# Designing a nanobody against a thioredoxin family protein

The target is a thioredoxin family protein from a Dependentiae bacterium.

Target sequence: MNFKTIALTFVLCSTSLLLAHPTYLTSVEKYNSLFNSSKPMITMYTSPSCGPCMQMKPDFYKASNTHTDISFCLVEINKPEMKDLTQRLQIQSIPTIILSCDGKIIARTRGRLTKRELEQEITQFKDALAQRSKKSQETTKKLVPSADKNVKKAPVVRK

Starting nanobody, numbered sequentially along the chain: QVQLQESGGGLVQAGGSLRLSCAASGRTSSIGIVGWFRQAPGKEREFVATVRLNDDITVYADFVKGRFTLSRDNAKNMVYLQMNSLKPEDTAVYYCGADEENELPFLPRGYDYWGQGTQVTVSS

Backbone model:
Amino acid sequence: MNFKTIALTFVLCSTSLLLAHPTYLTSVEKYNSLFNSSKPMITMYTSPSCGPCMQMKPDFYKASNTHTDISFCLVEINKPEMKDLTQRLQIQSIPTIILSCDGKIIARTRGRLTKRELEQEITQFKDALAQRSKKSQETTKKLVPSADKNVKKAPVVRK
Amino acid sequence: QVQLQESGGGLVQAGGSLRLSCAASGRTSSIGIVGWFRQAPGKEREFVATVRLNDDITVYADFVKGRFTLSRDNAKNMVYLQMNSLKPEDTAVYYCGADEENELPFLPRGYDYWGQGTQVTVSS
């Protein structure tokens, strides 16, 4: 009889079921890890004192349970440890939603989204990613595999 | 300081085609994104298509289903919307919008500049 086999099976199942909630990001290092990963990411910039943000949060949480193929994250702009990030991204109003994948910002929307608008944003984001992925696969098929690494930059300056 | 002017609207039978144009003037070098929206009477202005000019990432609304194609001529500061297989439900005023950022906005409020619109009417 092998206890290790049973425990491993339960851990894998439990881990999958427990990862459906938004993650509050409290370090730029954690943000960068997710931002540069291949899993699509949606980040809501918020604060505890933002009424429109609080109105939007229930829909954001519900969407995170529906769209498990996307990392849903929250950043509180009032936290000093996130100040460098929010300044570089030029977060000038909240709520703000940024949609990103593979170290690139794809879309940004400012202001409160209704439930319908949030679901439309996510749908358009997934469509953009699907089109980009097809182009990337076609390019890779034509090129000999090499040490060619993409430099992922999303410098956005808004004055 | 950016001005947009749409053209190319008109009356067409169902199944027909139209090509809309968006001409940009003024400080056009600051434009990073151009989008098309439409508004039918009594409805909200809705997303049709958008393009990010620095890398040509282009996104279409679901109802387009391959019928519309965005293209552009950078030398003339023109963006085009080729509209094929038109249906009566495509009847609307079509607007082009522009934004100076490089991050796609899918809602009207994400665009800083707008044209006056061009009417498209598709008869059955």

All structures here are computer models, and the effects on binding are predictions that no experiment has tested.

## CDR3 and the target's edge strand

The first trial makes the change G110N in the binder's CDR3, and the modelled interaction stays about as strong. Gly110 has no consistent contact, whereas asparagine rests against target Thr109 and the binder settles a little differently. The added contact brings no evident benefit, so the starting design remains the parent sequence.

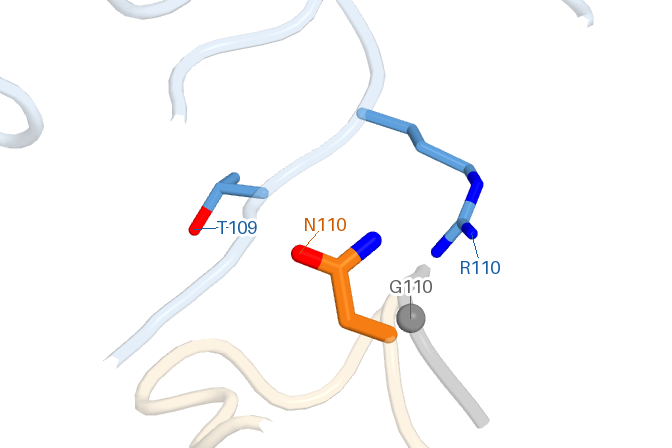
G110N beside target Thr109 and Arg110, with the old side chain in gray, the new one in orange and target residues in blue. The close-ups each come from a single predicted structure, whose polar contacts are dashed; the discussion ignores those that don't recur across predictions.

With P105L in trial 2, the modelled interaction gets stronger. Proline and leucine both only graze target Arg108, and binder Arg52 even loses its hydrogen bond to the backbone of target Ile105, so the contacts do not explain the gain. Removing proline's ring may ease the backbone next to binder Leu104, which pairs with the target strand. This variant becomes the parent sequence.

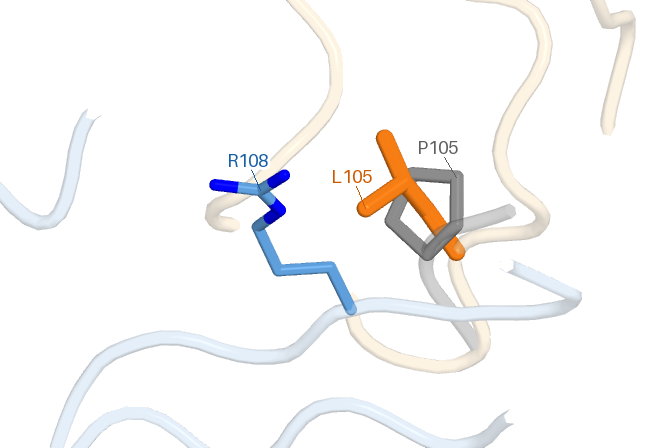
P105L near target Arg108.

Trial 3 combines E100R, L107R and G110N, leaving the modelled interaction essentially unchanged. Binder position 100 makes no lasting contact with either side chain. Where Leu107 only brushes the target, Arg107 lies against target Leu113, forms a salt bridge with Glu117 and hydrogen-bonds to Gln120. Binder Asn110 bonds to the backbone of target Arg108, but binder Arg109 loses its bond to target Gly111. Gains and losses may cancel, and the parent sequence is kept.

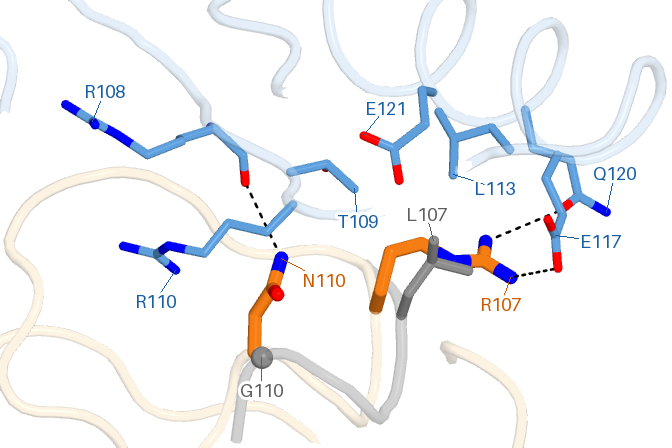
L107R and G110N with target Arg108, Thr109, Arg110, Leu113, Glu117, Gln120 and Glu121.

Trial 4 introduces E103R, L104F, L107M and R109Y, and the modelled interaction gets much weaker. Arginine at binder position 103 gives up the salt bridge to target Arg108, while Tyr109 loses the hydrogen bonds to the backbone of the target's Arg110–Arg112 loop. Phe104 and Met107 add nonpolar contact, but the binder moves and its Lys65 parts from target Asp127. Lost polar contacts may outweigh the extra packing, although no single change can be blamed. None is retained.

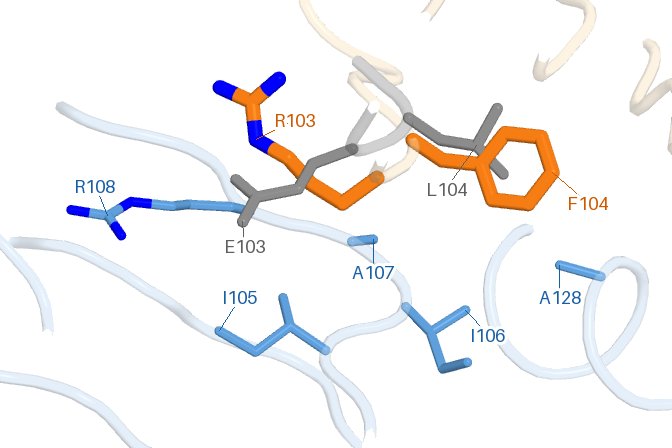
L104F and E103R with target Ile105, Ile106, Ala107, Arg108 and Ala128.

The modelled interaction also weakens sharply in trial 5, which makes L104Q alone. Binder Leu104 sits against target Ala107 and pairs, backbone to backbone, with Ile106 and Arg108. Glutamine keeps the Ala107 contact and the bond to Ile106 but loses the bond to Arg108. A polar amide probably fits this nonpolar spot poorly, showing how a side chain can influence backbone pairing. Leucine stays.

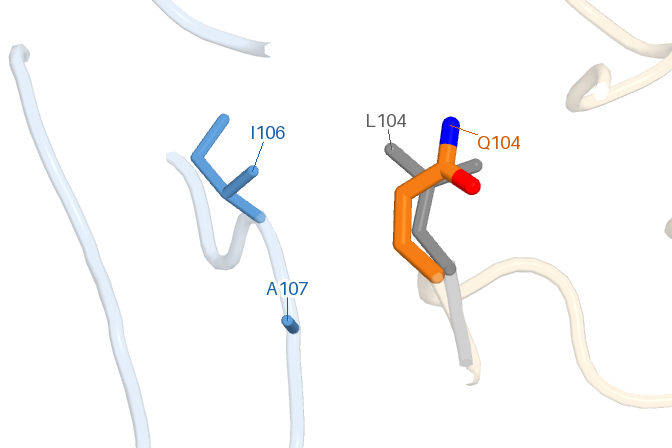
L104Q by target Ile106 and Ala107, with the earlier binder superimposed on the new pose.

## The strand and its neighbouring helix

Trial 6 pairs D56Y and T58L in CDR2 with F106K in CDR3, and the modelled interaction becomes far weaker. The variant cannot be placed reliably, so its contacts are unknown. In the parent sequence, Asp56 and Thr58 lie along the target helix, and Phe106 spans target Ala107 on the strand and Glu121 and Gln124 on the helix. Charged, flexible lysine may be a poor substitute for that ring, though the CDR2 changes could contribute. All three are dropped.

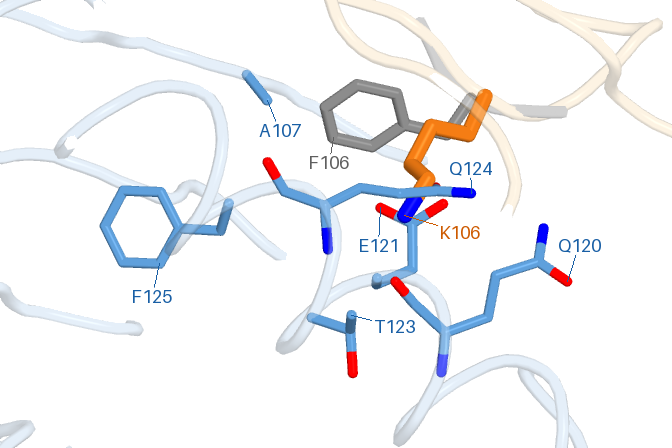
F106K among target Ala107, Gln120, Glu121, Thr123, Gln124 and Phe125, with the variant superimposed on the parent's pose.

In trial 7, I33V, E103D and G110N together strengthen the modelled interaction. Binder position 33, in CDR1, has no regular contact before or after, and the shorter Asp103 preserves the salt bridge to target Arg108. Binder Asn110 now lies against target Thr109 and Arg110 and hydrogen-bonds to the latter's backbone. As the binder repositions, its Asp99 gains a salt bridge to target Arg110, while its Ile57 and Val59 lose some helix contact. Since G110N alone was neutral on the starting design, the benefit may depend on its surroundings. All three changes enter the parent sequence.

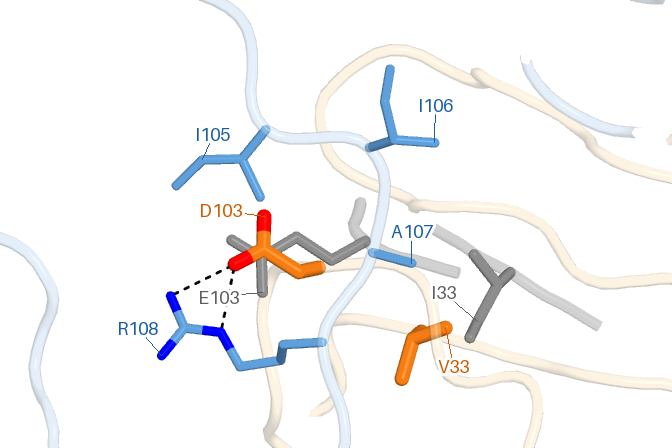
E103D and I33V with target Ile105, Ile106, Ala107 and Arg108.

Trial 8 brings in D103Y, L104F, L107F and N110R, and the modelled interaction is much weaker. The aromatic rings touch more of the target, with Phe107 reaching across from target Thr109 to Glu121. However, the binder shifts and its Asp103 and Asp99 salt bridges disappear, while the new binder Arg110 sits beside the target's own Arg110. Repulsion and lost charge pairing plausibly outweigh the broader contact. The parent sequence stands.

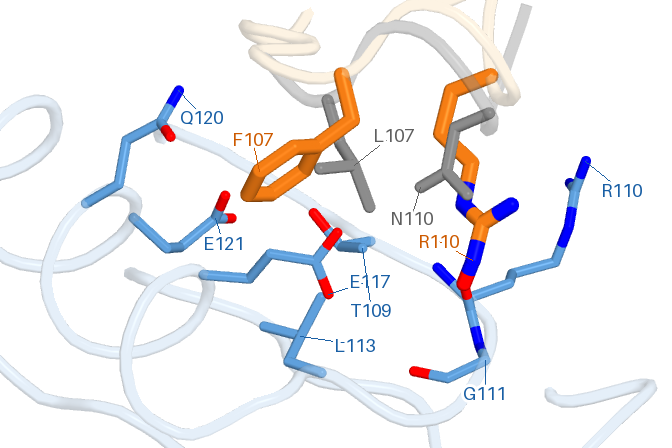
L107F and N110R with target Thr109, Arg110, Gly111, Leu113, Glu117, Gln120 and Glu121.

N54I, D103Q, L107R and D112A make up trial 9, and the modelled interaction grows stronger. Binder positions 54 and 112 have no persistent contact in either form. Gln103 lies against target Ile105 and Ala107 without the salt bridge to Arg108, so that bridge appears dispensable. Where Leu107 rested on target Thr109 and Glu117, Arg107 lies along Leu113 and Glu117, hydrogen-bonds to Gln120 and Gln124, and forms a salt bridge with Glu121. Binder Ile57 also regains contact with target Ala128 and Arg132.

Arginine's long stem and charged tip suit this partly nonpolar, partly acidic patch. Yet it was also present in the neutral trial 3, so the credit belongs to the combination, which becomes the parent sequence.

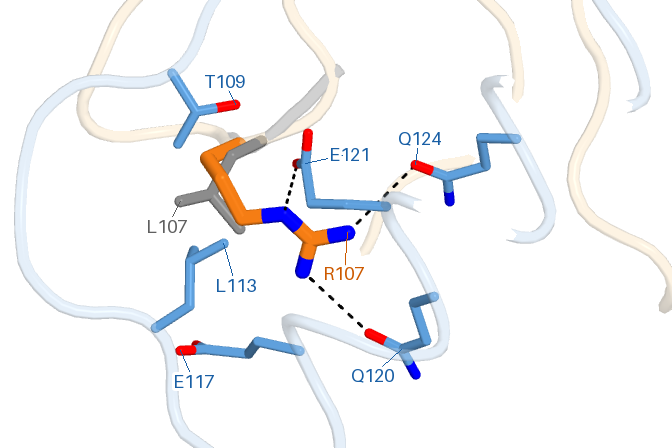
L107R with target Thr109, Leu113, Glu117, Gln120, Glu121 and Gln124.

Trial 10 applies E101Y, L104K, F106Y and R109G, greatly weakening the modelled interaction. No dependable binding arrangement emerges. Binder Glu101 is peripheral in the parent sequence, but Leu104 and Phe106 both rest on target Ala107, and binder Arg109 bonds to the backbone of target Arg112 and pairs with Glu117. Adding polar groups near Ala107 and removing the arginine side chain could each be costly. The variant is set aside.

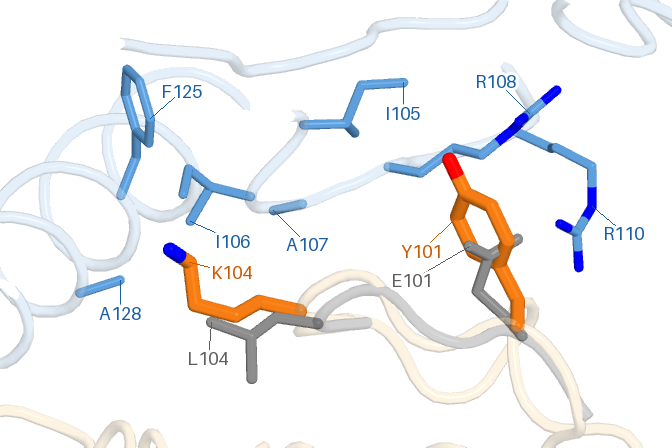
L104K and E101Y near target Ile105 to Arg108, Arg110, Phe125 and Ala128, with the variant superimposed on the parent's pose.

## CDR2 and CDR3 along the target helix

After D56G, F106Y, R107N and R109Y in trial 11, the modelled interaction is far weaker. Again the binder's placement is too uncertain to read. The changes remove both arginines that pair with target Glu117 and Glu121, and asparagine is probably too short to reproduce the contacts of binder Arg107. The effect of the added hydroxyl on Tyr106 cannot be separated from these losses. The parent sequence is unchanged.

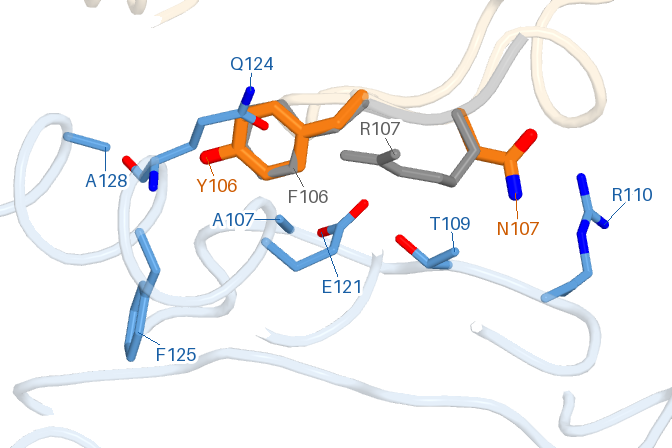
F106Y and R107N with target Ala107, Thr109, Arg110, Glu121, Gln124, Phe125 and Ala128.

Trial 12 tests D55A, D56G, F106T and R109K, and the modelled interaction loses much of its strength. Binder positions 55 and 56 still bond to target Lys135 through their backbones. Thr106 hydrogen-bonds to target Glu121 but gives up the ring's packing against Ala107 and Gln124. Lys109 keeps the positive charge yet loses both the Glu117 salt bridge and the bond to target Arg112, suggesting that arginine's broad guanidinium group matters. These changes are discarded.

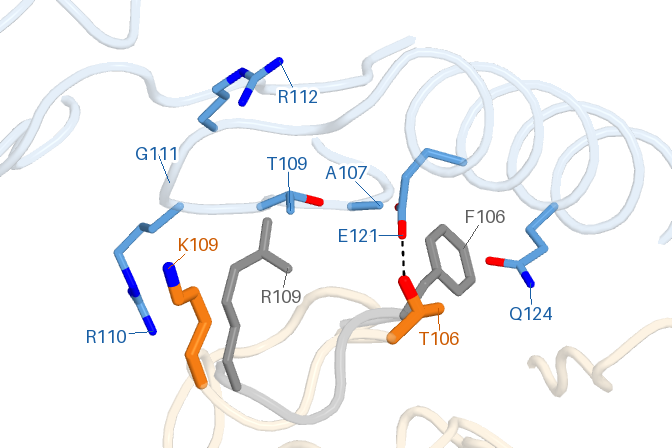
F106T and R109K with target Ala107, Thr109 to Arg112, Glu121 and Gln124.

D56N alone, in trial 13, makes little difference to the modelled interaction. The binder's backbone bond to target Lys135 fades to a marginal contact, so neither that bond nor the aspartate's charge seems important. The parent sequence keeps Asp56.

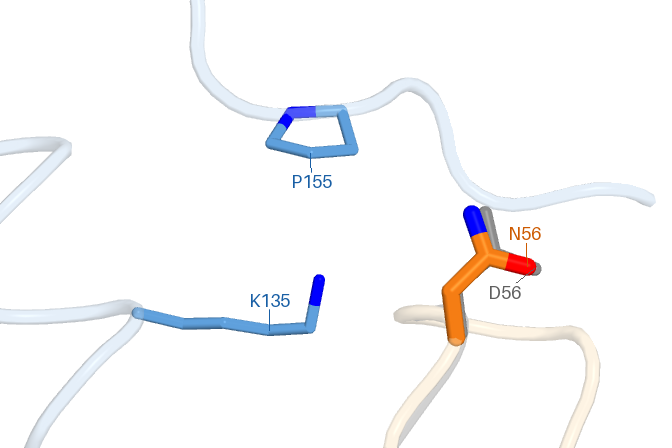
D56N near target Lys135 and Pro155.

Trial 14 makes T58I, and the modelled interaction holds roughly steady. Binder Thr58 bonds through its backbone to target Gln131, which Ile58 only skims. This edge of the interface appears tolerant, and threonine is retained.

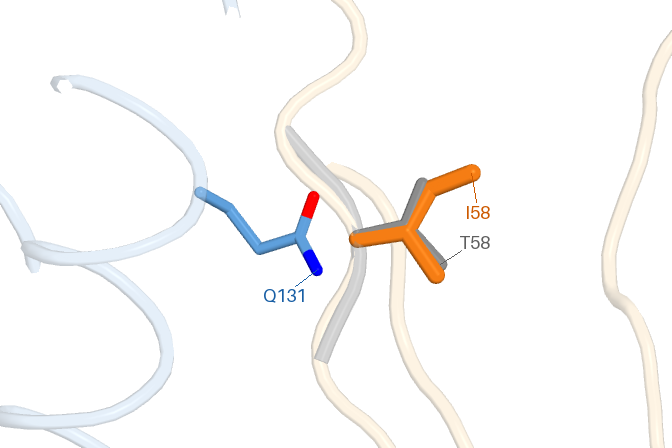
T58I beside target Gln131.

Trial 15 combines R52K, D56E, L104K and F106L, giving a much weaker modelled interaction. The model finds no trustworthy placement. The CDR2 changes preserve charge, though Lys52 might lose the arginine's bond to the backbone of target Ile105. Lys104 would bring a charge against target Ala107 while Leu106 removes the adjacent ring, a plausible but unproven cause. Nothing is carried forward.

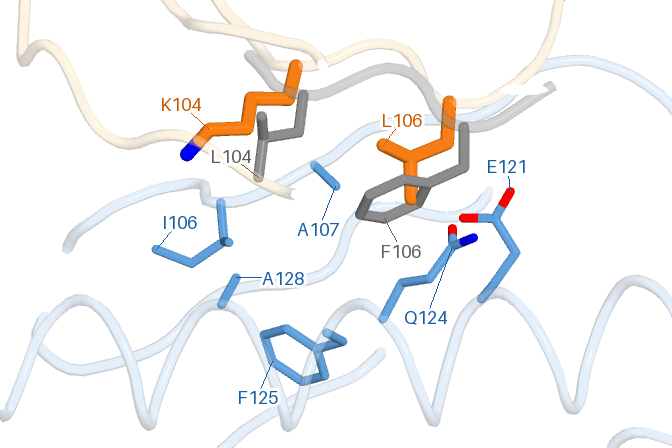
L104K and F106L with target Ile106, Ala107, Glu121, Gln124, Phe125 and Ala128.

With T58H, E101R and F106V in trial 16, the modelled interaction weakens greatly. Binder His58 preserves the backbone bond to target Gln131, but Arg101 places a positive charge near target Arg108. Val106 touches target Gln120 and Gln124 without reaching Ala107, and binder Arg109 loses its salt bridge to Glu117. Both repulsion and the smaller side chain may contribute. The parent sequence is kept.

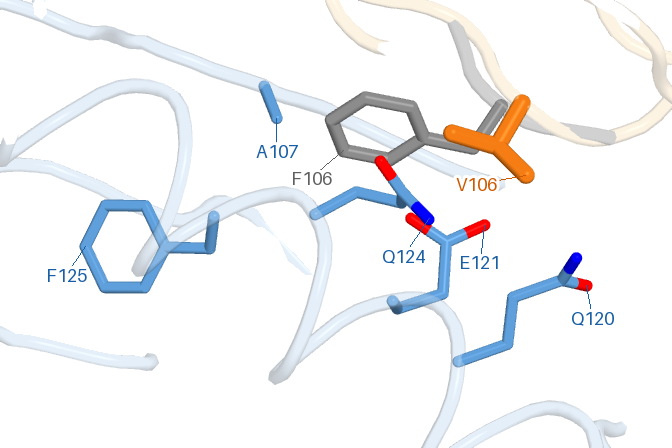
F106V with target Ala107, Gln120, Glu121, Gln124 and Phe125.

## CDR3 and the target's Arg110 loop

Trial 17 makes L105F, R109L and N110D, and the modelled interaction gets far weaker. Binder Phe105 lies against target Arg108 as leucine does. Leu109 cannot supply arginine's hydrogen bond or salt bridge, and Asp110 loses the bonds to target Arg110 despite its complementary charge. Aspartate lacks asparagine's side-chain hydrogen-bond donor, which may matter when the partner is backbone. The variant is not adopted.

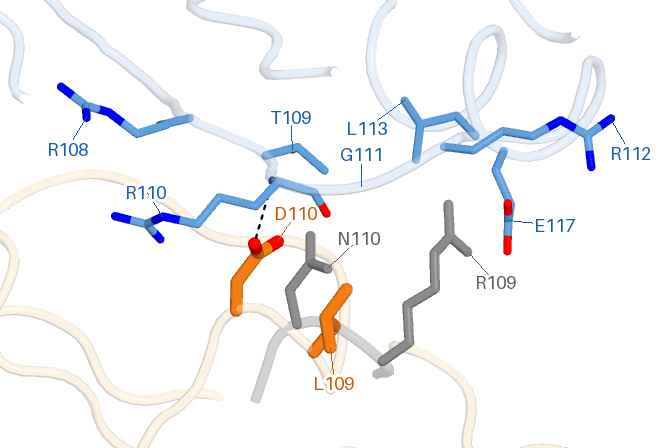
N110D and R109L with target Arg108 to Leu113 and Glu117.

## What the target wants from a binder

The best design comes from trial 9, and its modelled interaction is far stronger than that of the starting nanobody. It carries I33V, N54I, E103Q, P105L, L107R, G110N and D112A, and its interface is predicted with confidence.

Final sequence: QVQLQESGGGLVQAGGSLRLSCAASGRTSSIGVVGWFRQAPGKEREFVATVRLIDDITVYADFVKGRFTLSRDNAKNMVYLQMNSLKPEDTAVYYCGADEENQLLFRPRNYAYWGQGTQVTVSS

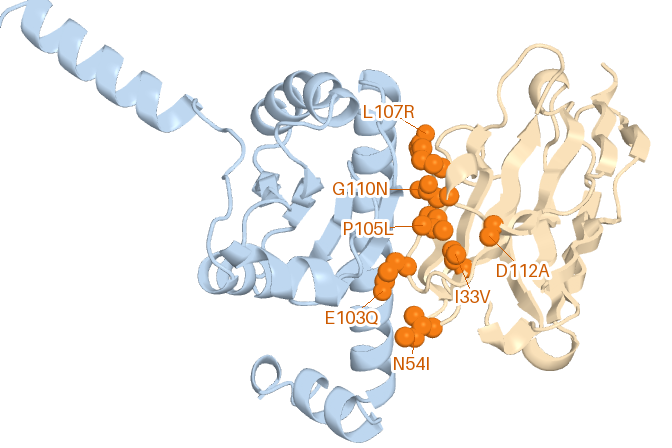
The final complex, with the target in pale blue, the binder in pale orange and side chains that differ from the start as orange spheres.

The predictions favor a CDR3 that pairs with the target strand at Ile106 and Arg108. Single changes give the clearest evidence, supporting leucine over glutamine at binder position 104 and leucine over proline at 105. Phe106 appears to suit the space between strand and helix. Every variant replacing it fares much worse, although each carries other changes.

Beside this core, the models favor binder Arg107 and Arg109 facing target Glu121 and Glu117, with Asn110 bonding to the backbone of target Arg110. These preferences also rest on combined changes. Binder Phe47, Ile57 and Val59 supply nonpolar contact along the target helix, while positions 56 and 58 tolerate the single changes tried, and position 103 need not be acidic.

The predictions discourage polar or charged side chains at binder position 104, loss of Phe106 or Arg109, and new positive charges near target Arg108 and Arg110. They also give no support to adding bulky aromatic contact at the expense of well-placed hydrogen bonds and salt bridges.